User: How does a minibinder cover a surface where exposed aromatic rings sit beside charged arginines and loop backbone? The target is a bacterial acylphosphatase.

Target sequence: MATTRAHIVVSGRVQGVFYRYSAVEEATRLGLSGWVKNLRDGRVEAVAEGERDAVERFVEWCRRGPPSAHVEKLDVDWEAPTGEFRGFETRY

Starting binder: DLKDITVTAKKRIRRDENGKPYKIFYVIAEVNGELLEFDIVVKGDNVYVYLNGEEPFLRLDSDGKYKALLSGSEEEIEAYKKIREIVLEKYKNQ

Structure prediction before any mutation:
């Protein structure tokens, strides 16, 4: 079972739509660890780590986001996992 | 003046690294036609307000005193305090 890590940056109308709330819910459902945060420039940033299929599903969820979101761009960088996270949380 | 305030919040209970529960309220408010997004985090007797991934903007410690941990105008601080009161009152029995 391969573990992977994705660093994700989401652009568009992605703040003010409960994106972070929904991301925590989805990542937790998928058994992923990591975090999600709002950036000052209006984007959303996340790191998700866990089983490869689950991380891939989370990335695909991020491409759509919650119903009120309008995702214009999704930037994904795949990274070596570190094992540093315990659960999935909102960061500030 | 803070007359036209509409607040929508979603609550999540999380556990810290010691296993202790805390609450996060994801808040979207409309104040005089302006949309504000921020989080209220309740850890024991401490209440923190976070804005756009910064350090806590406001904190209410166990002594009931507000501490603004980041600078802001007096009007901004009062707006966040008012909205915080609305959210915490709405969820006080949950």
């Amino acid at each position: 079972m391969a573990t992977t890590r994705a660093h994700i940056v989401v652009s568009g109308r992605v703040q003010g739509v409960f994106y972070r709330y929904s991301a925590v819910e989805e990542a937790t459902r998928l058994g992923l660890s990591g975090w999600v945060k709002n950036l000052r420039d209006g984007r959303v940033e996340a790191v998700a780590e866990g089983e490869r299929d689950a991380v891939e599903r989370f990335v695909e969820w991020c491409r759509r986001g919650p119903p009120s979101a309008h995702v214009e761009k999704l930037d994904v960088d795949w990274e070596a996992p570190t094992g540093e996270f315990r659960g999935f949380e909102t960061r500030y | 003046d803070l007359k036209d305030i509409t607040v929508t919040a979603k609550k999540r209970i999380r556990r810290d690294e010691n296993g202790k529960p805390y609450k996060i309220f994801y808040v979207i408010a409309e104040v005089n036609g302006e949309l504000l997004e921020f989080d209220i985090v309740v850890k024991g007797d401490n209440v923190y307000v976070y804005l756009n991934g910064e350090e806590p903007f406001l904190r209410l410690d166990s002594d009931g005193k507000y501490k603004a941990l980041l600078s802001g105008s007096e009007e901004e601080i009062e707006a966040y305090k008012k909205i915080r009161e609305i959210v915490l009152e709405k969820y006080k029995n949950q």

Advisor: It has to bury the rings while compensating polar groups for the water they lose. Every structure here, and every gain, loss or tie, is a computational estimate rather than a measurement. Each candidate is built on the parent, the best design so far, and its changes carry forward only if it beats that parent.

User: Can I order R12W, D39E and Y50M together without worrying about losing binding?

Advisor: No, predicted binding drops. On the binder's first strand, W12 reaches target T28 but lacks arginine's hydrogen bond to the backbone of target Y21. Binder E39 and M50 keep their predecessors' contacts. The missing bond may matter, but no change is isolated.

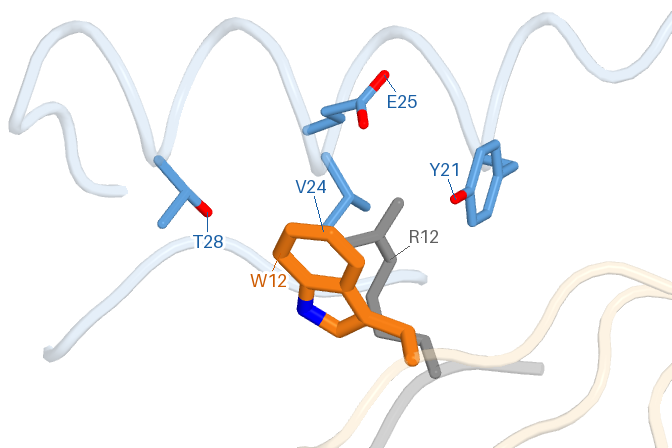
R12W beside target Y21, V24, E25 and T28, with the old side chain grey, the new one orange and target residues blue. The close-ups each come from a single predicted structure, whose polar contacts are dashed; the text counts only contacts that most of the models share.

User: How do K10R, I24T and E37R affect the thermodynamic favourability of binding?

Advisor: It is predicted to fall sharply, leaving no reliable bound structure. In the parent, E37 on the third strand pairs with target R20 and hydrogen-bonds to target N38 and the G16 backbone. Arginine there plausibly brings repulsion, though the other changes may contribute.

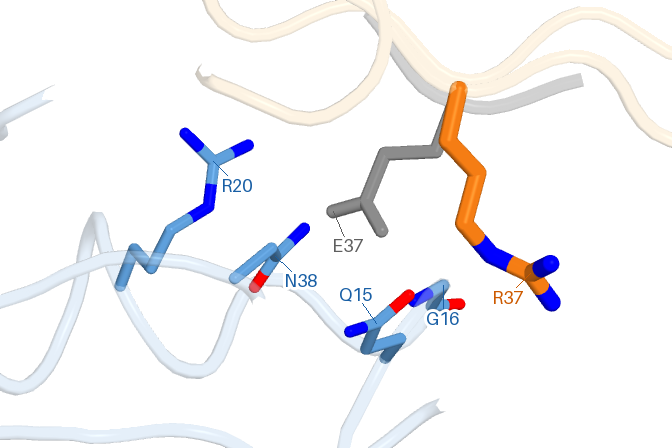
E37R laid onto the parent's pose, near target Q15, G16, R20 and N38.

User: Is binding diminished in the E54D candidate?

Advisor: No, it is predicted to stay about level. The shorter loop acid loses its salt bridge to target R40, while the backbone of binder N52 gains a hydrogen bond to that arginine, perhaps compensating. The parent keeps E54.

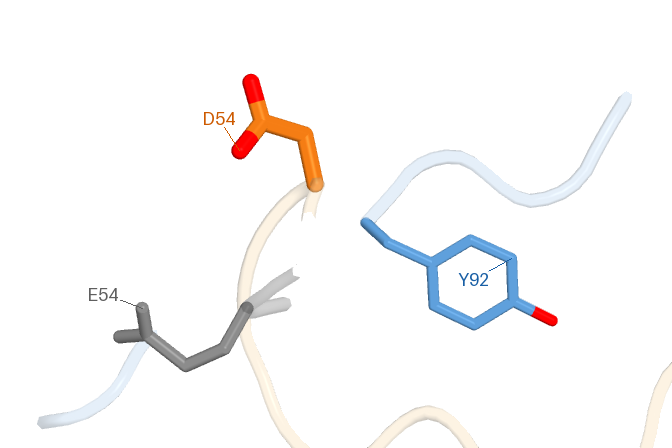
E54D near target Y92, with the parent laid onto the new pose.

User: Any binding penalty from T8V with I28Y?

Advisor: Yes, a large predicted penalty, and the binder's placement becomes uncertain. The parent's T8 and I28 both rest against target F18, with I28 also covering target G16 and V17. Tyrosine may be too bulky beside this loop, but T8V could share the blame.

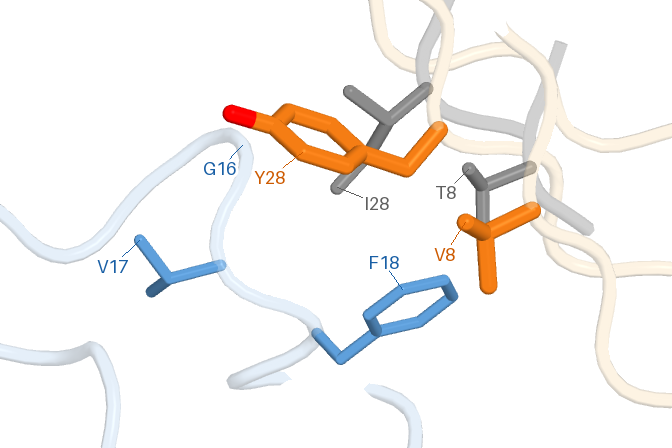
I28Y and T8V beside target G16, V17 and F18.

User: Can I order R14K without risking binding?

Advisor: Yes, binding is expected to hold steady. Lysine on the first strand preserves the hydrogen bond to the backbone of target F88 and adds a salt bridge to target E89. Surface ion pairs often barely repay the cost of shedding water, which may explain the tie. R14 stays.

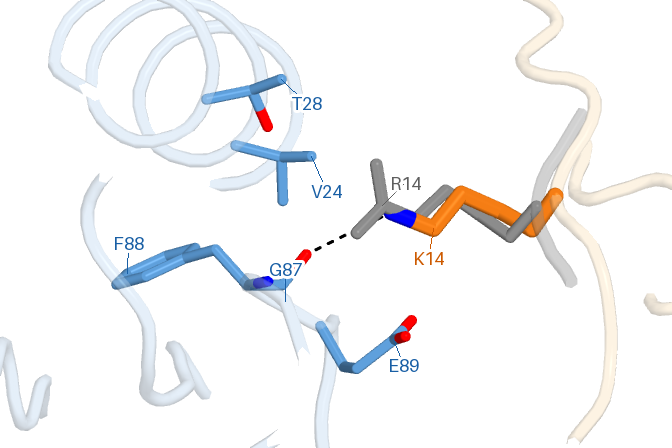
R14K near target V24, T28, F88 and E89.

User: What happens to the favourability of binding with K10F and V41A?

Advisor: It goes down steeply in the prediction. Binder F10 still meets target F18 and Y21, but A41 loses valine's contact with target Y92. Binder Y26 also loses its packing against target R20 and its hydrogen bond to T90, suggesting that the disturbance spreads across the sheet.

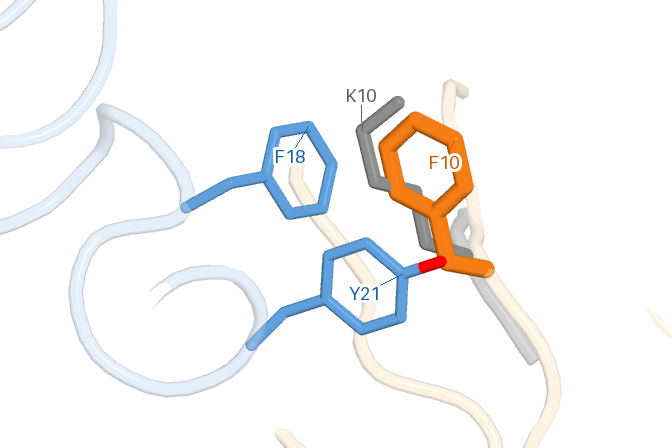
K10F beside target F18 and Y21.

User: Does E37K with D39N diminish binding?

Advisor: Yes, predicted binding is greatly diminished, and no dependable complex emerges. Both of these parent acids form salt bridges with target R20. Reversing one charge and neutralising the other probably leaves that arginine without a partner.

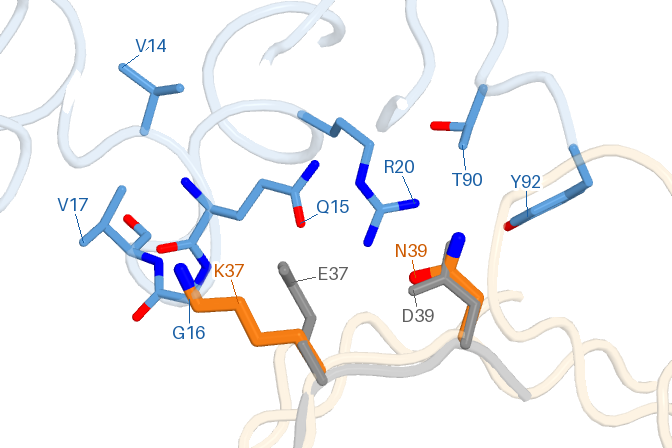
E37K and D39N laid onto the parent's pose, near target G16, R20, T90 and Y92.

User: Is there a penalty for R12P, R14N and I28A?

Advisor: Yes, a heavy computed one, with no trustworthy binding geometry. Both parent arginines hydrogen-bond to the target's backbone. Losing them could hurt, as could proline distorting the first strand or alanine leaving a gap beside target F18.

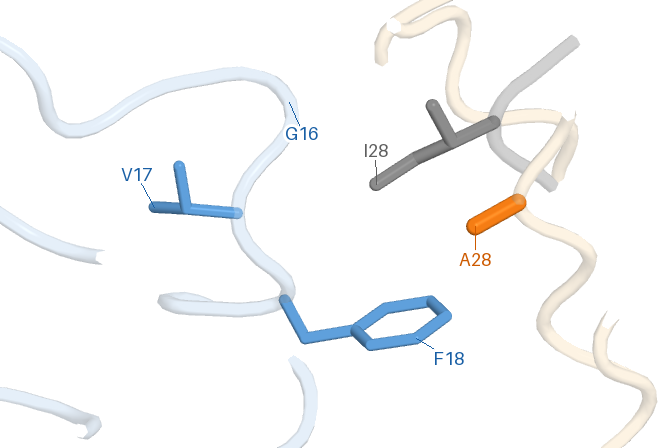
I28A beside target G16, V17 and F18.

User: Could I order R12N with D39F and expect to keep binding?

Advisor: No, binding is predicted to drop. Binder N12 only grazes target V24, and binder R14 loses its bond to the target backbone. F39 lies against target R20, T90 and Y92, but that packing apparently cannot make up for everything lost, including aspartate's salt bridge and hydrogen bond.

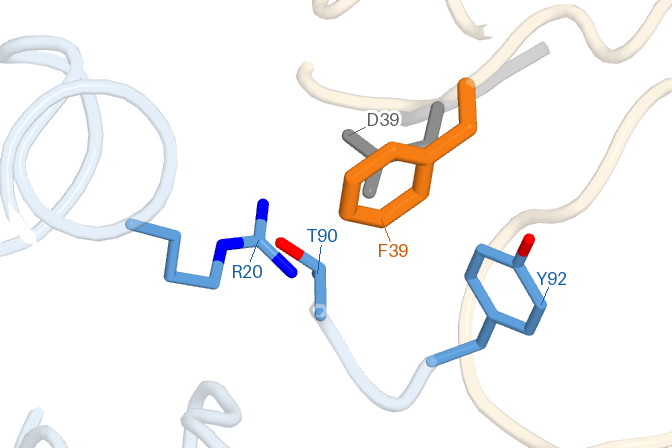
D39F beside target R20, T90 and Y92.

User: How does favourability respond to R14F, I24S and I28M?

Advisor: The computed favourability plunges, and the binder cannot be placed with confidence. Phenylalanine cannot donate the hydrogen bond that R14 offers target F88, and flexible methionine may fit the target loop less well than branched isoleucine. Both explanations are tentative.

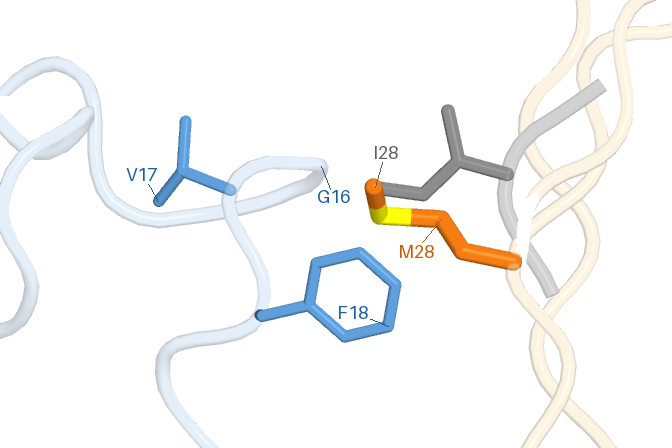
I28M beside target G16, V17 and F18.

User: Is binding diminished by E37D?

Advisor: No, it is predicted to be enhanced, and this candidate becomes the parent. D37 keeps the salt bridge to target R20 and the hydrogen bonds to target N38 and the G16 backbone. It now also nestles against G16, while binder N52 settles against target R40. An acid one methylene shorter seems to allow a closer fit.

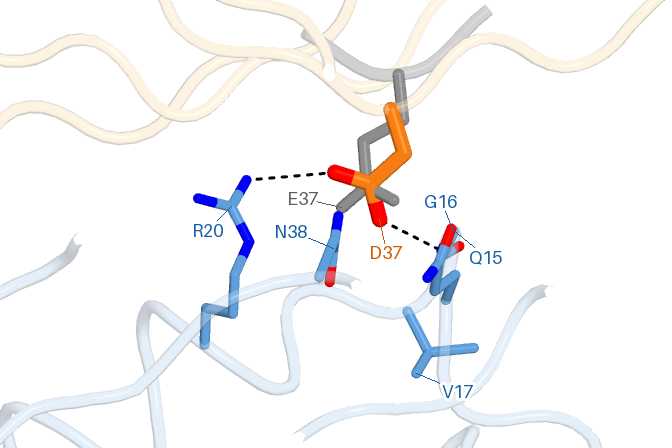
E37D among target Q15, G16, V17, R20 and N38.

User: Any cost to binding from R12W with D37I?

Advisor: Yes, a predicted penalty. Here W12 preserves arginine's contacts, including the bond to the backbone of target Y21. I37 still touches target G16 but loses all of aspartate's polar interactions, making it the likelier cause.

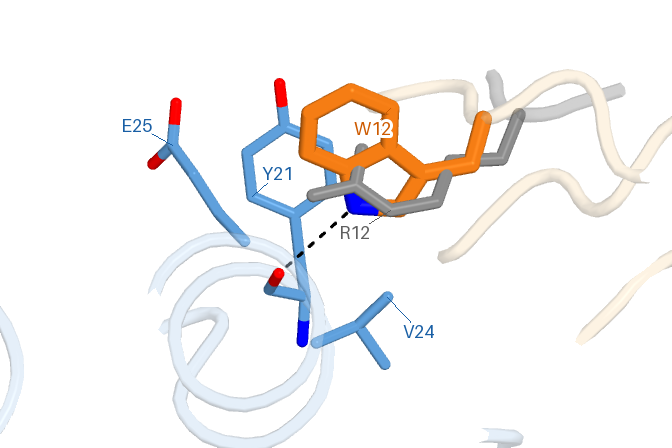
R12W beside target Y21, V24 and E25.

User: Can I order Y26S with L35S without sacrificing binding?

Advisor: No, modelled binding weakens. On the second strand, Y26 spans target F18, R20, Y21 and T90, whereas serine reaches only F18 and Y21. Binder L35 scarcely meets the target to begin with, so losing the ring probably matters more.

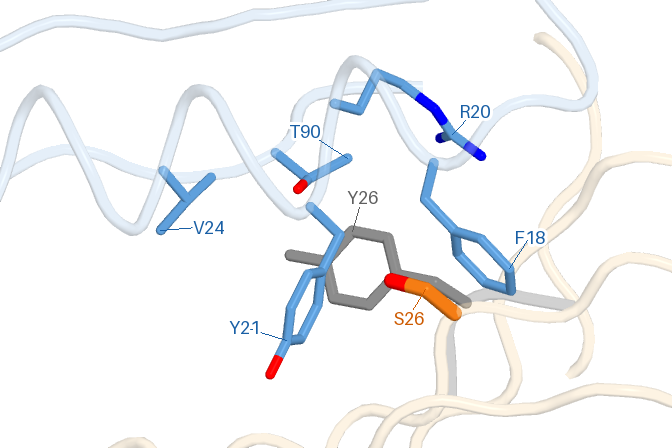
Y26S near target F18, R20, Y21 and T90.

User: How is favourability affected by R12L, Y26F and A68V?

Advisor: It is predicted to go up, and all three changes join D37 in the parent. L12 sits against Y21 and V24 on the target helix, and F26 keeps tyrosine's packing. Each gives up a hydrogen bond, suggesting that nonpolar contact suffices here. Binder V68 makes no lasting target contact, and no single change can take the credit.

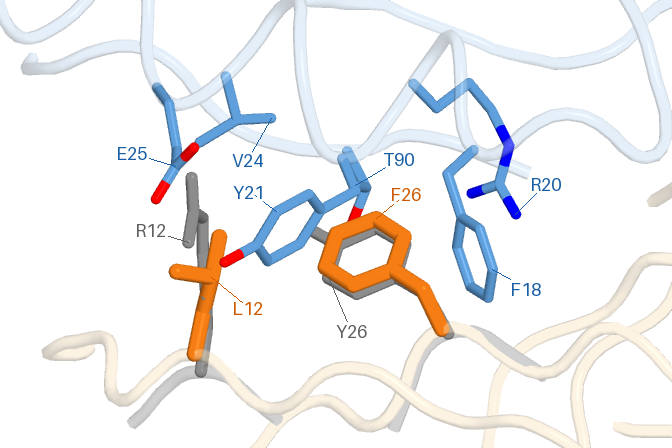
Y26F and R12L beside target F18, R20, Y21, V24, E25 and T90.

User: Do L12I, D37E and D39E diminish binding?

Advisor: Yes, greatly, according to the prediction. I12 packs as leucine does, and both longer acids still pair with target R20, but binder N52 loses its packing and backbone hydrogen bond with target R40. The extra length may hold that binder loop away, though the contacts hardly explain so large a drop.

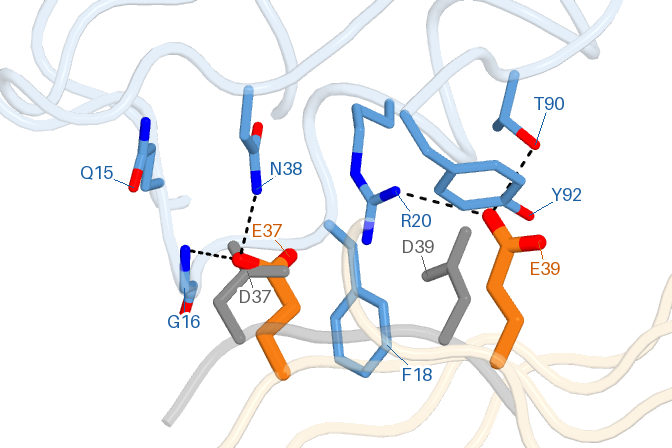
D37E and D39E near target G16, R20, N38, T90 and Y92.

User: Any penalty from D37L alone?

Advisor: Yes, a severe predicted one. Leucine touches target G16 but cannot hydrogen-bond to it or to N38, or balance the charge of R20. Binder N52 also lets go of target R40. Since leucine roughly resembles aspartate in shape, this points to the carboxylate itself.

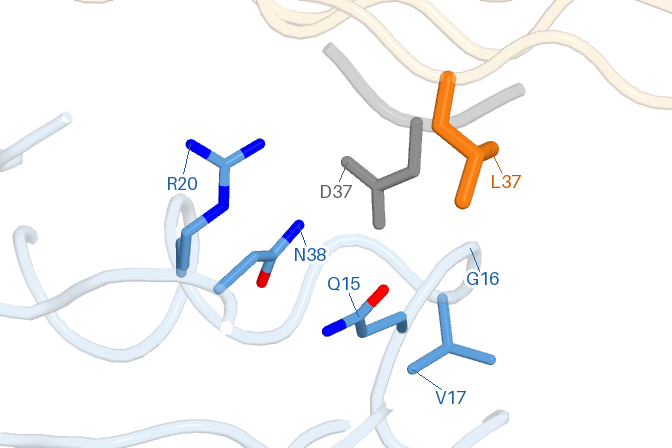
D37L among target Q15, G16, V17, R20 and N38.

User: Is N52V safe to order, as far as binding goes?

Advisor: No, binding is expected to fall. Valine in this binder loop keeps both the backbone hydrogen bond and the packing with target R40, so the contacts leave the loss unexplained.

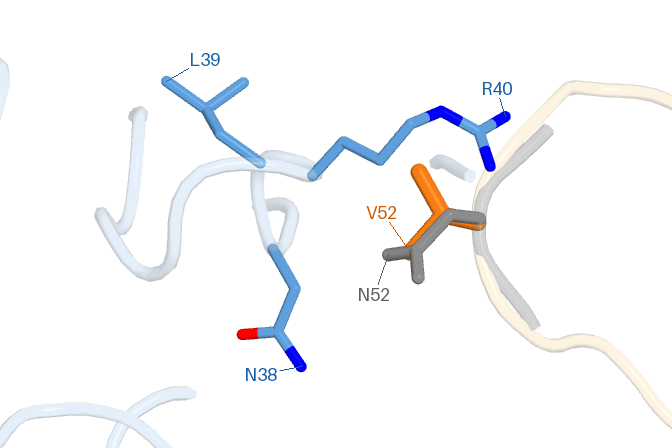
N52V beside target N38, L39 and R40.

User: What does G53L do to favourability?

Advisor: It is predicted to go down sharply. Leucine gains contact with target R40, but neighbouring binder N52 loses its hold on that arginine and meets target N38 instead. A bulky, greasy side chain may be displacing a better interaction.

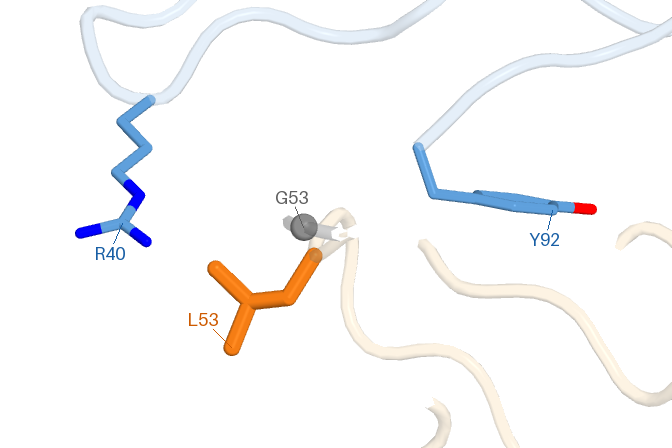
G53L near target R40 and Y92.

User: Is binding diminished with R14M and G53D?

Advisor: No, predicted binding is enhanced, and both changes are kept. Binder D53 forms a salt bridge with target R40 while N52 retains its contacts. M14 trades the hydrogen bond to target F88 for packing against target V24 and E89. Binder L12 also gains contact with target E25, and binder I24 with target T90. Either change, or both, could be responsible.

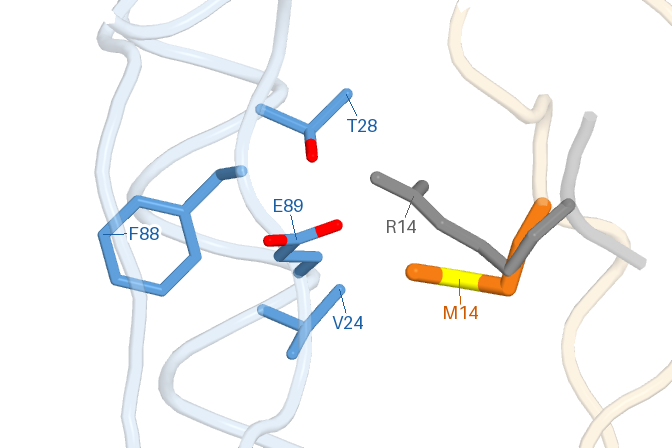
R14M near target V24, T28, F88 and E89.

User: Which design comes out best, and what does this target want?

Advisor: That last candidate, carrying R12L, R14M, Y26F, E37D, G53D and A68V, is predicted to bind far better than the start.

Final binder: DLKDITVTAKKLIMRDENGKPYKIFFVIAEVNGELLDFDIVVKGDNVYVYLNDEEPFLRLDSDGKYKVLLSGSEEEIEAYKKIREIVLEKYKNQ

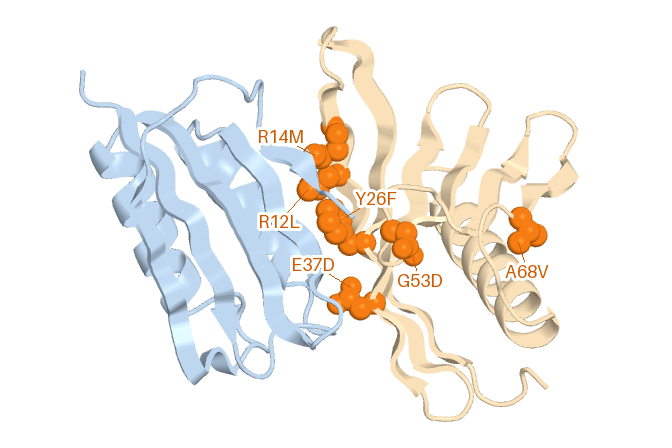
The final complex, with the target pale blue, the binder pale orange and side chains that differ from the start as orange spheres.

The predictions favour short acids around target R20. Aspartate at binder position 37 has the clearest support, since it also hydrogen-bonds to target N38 and the G16 backbone. Aspartate at 39 links target R20 and Y92, though it is never changed alone. For target R40, they favour asparagine at binder 52, with aspartate beside it at 53.

Over target F18, Y21 and V24, they favour a largely nonpolar binder face: an aromatic ring at 26, isoleucine at 28, leucine at 12 and methionine at 14. These preferences rest on combined changes and are less certain. Binder T8 and K10 help cover target F18, and binder Y50 meets target Y92.

They argue against positive or hydrophobic residues at binder 37, valine at 52 and leucine at 53. More tentatively, they also discourage lengthening the acids at 37 and 39, removing the ring at 26 or replacing isoleucine at 28.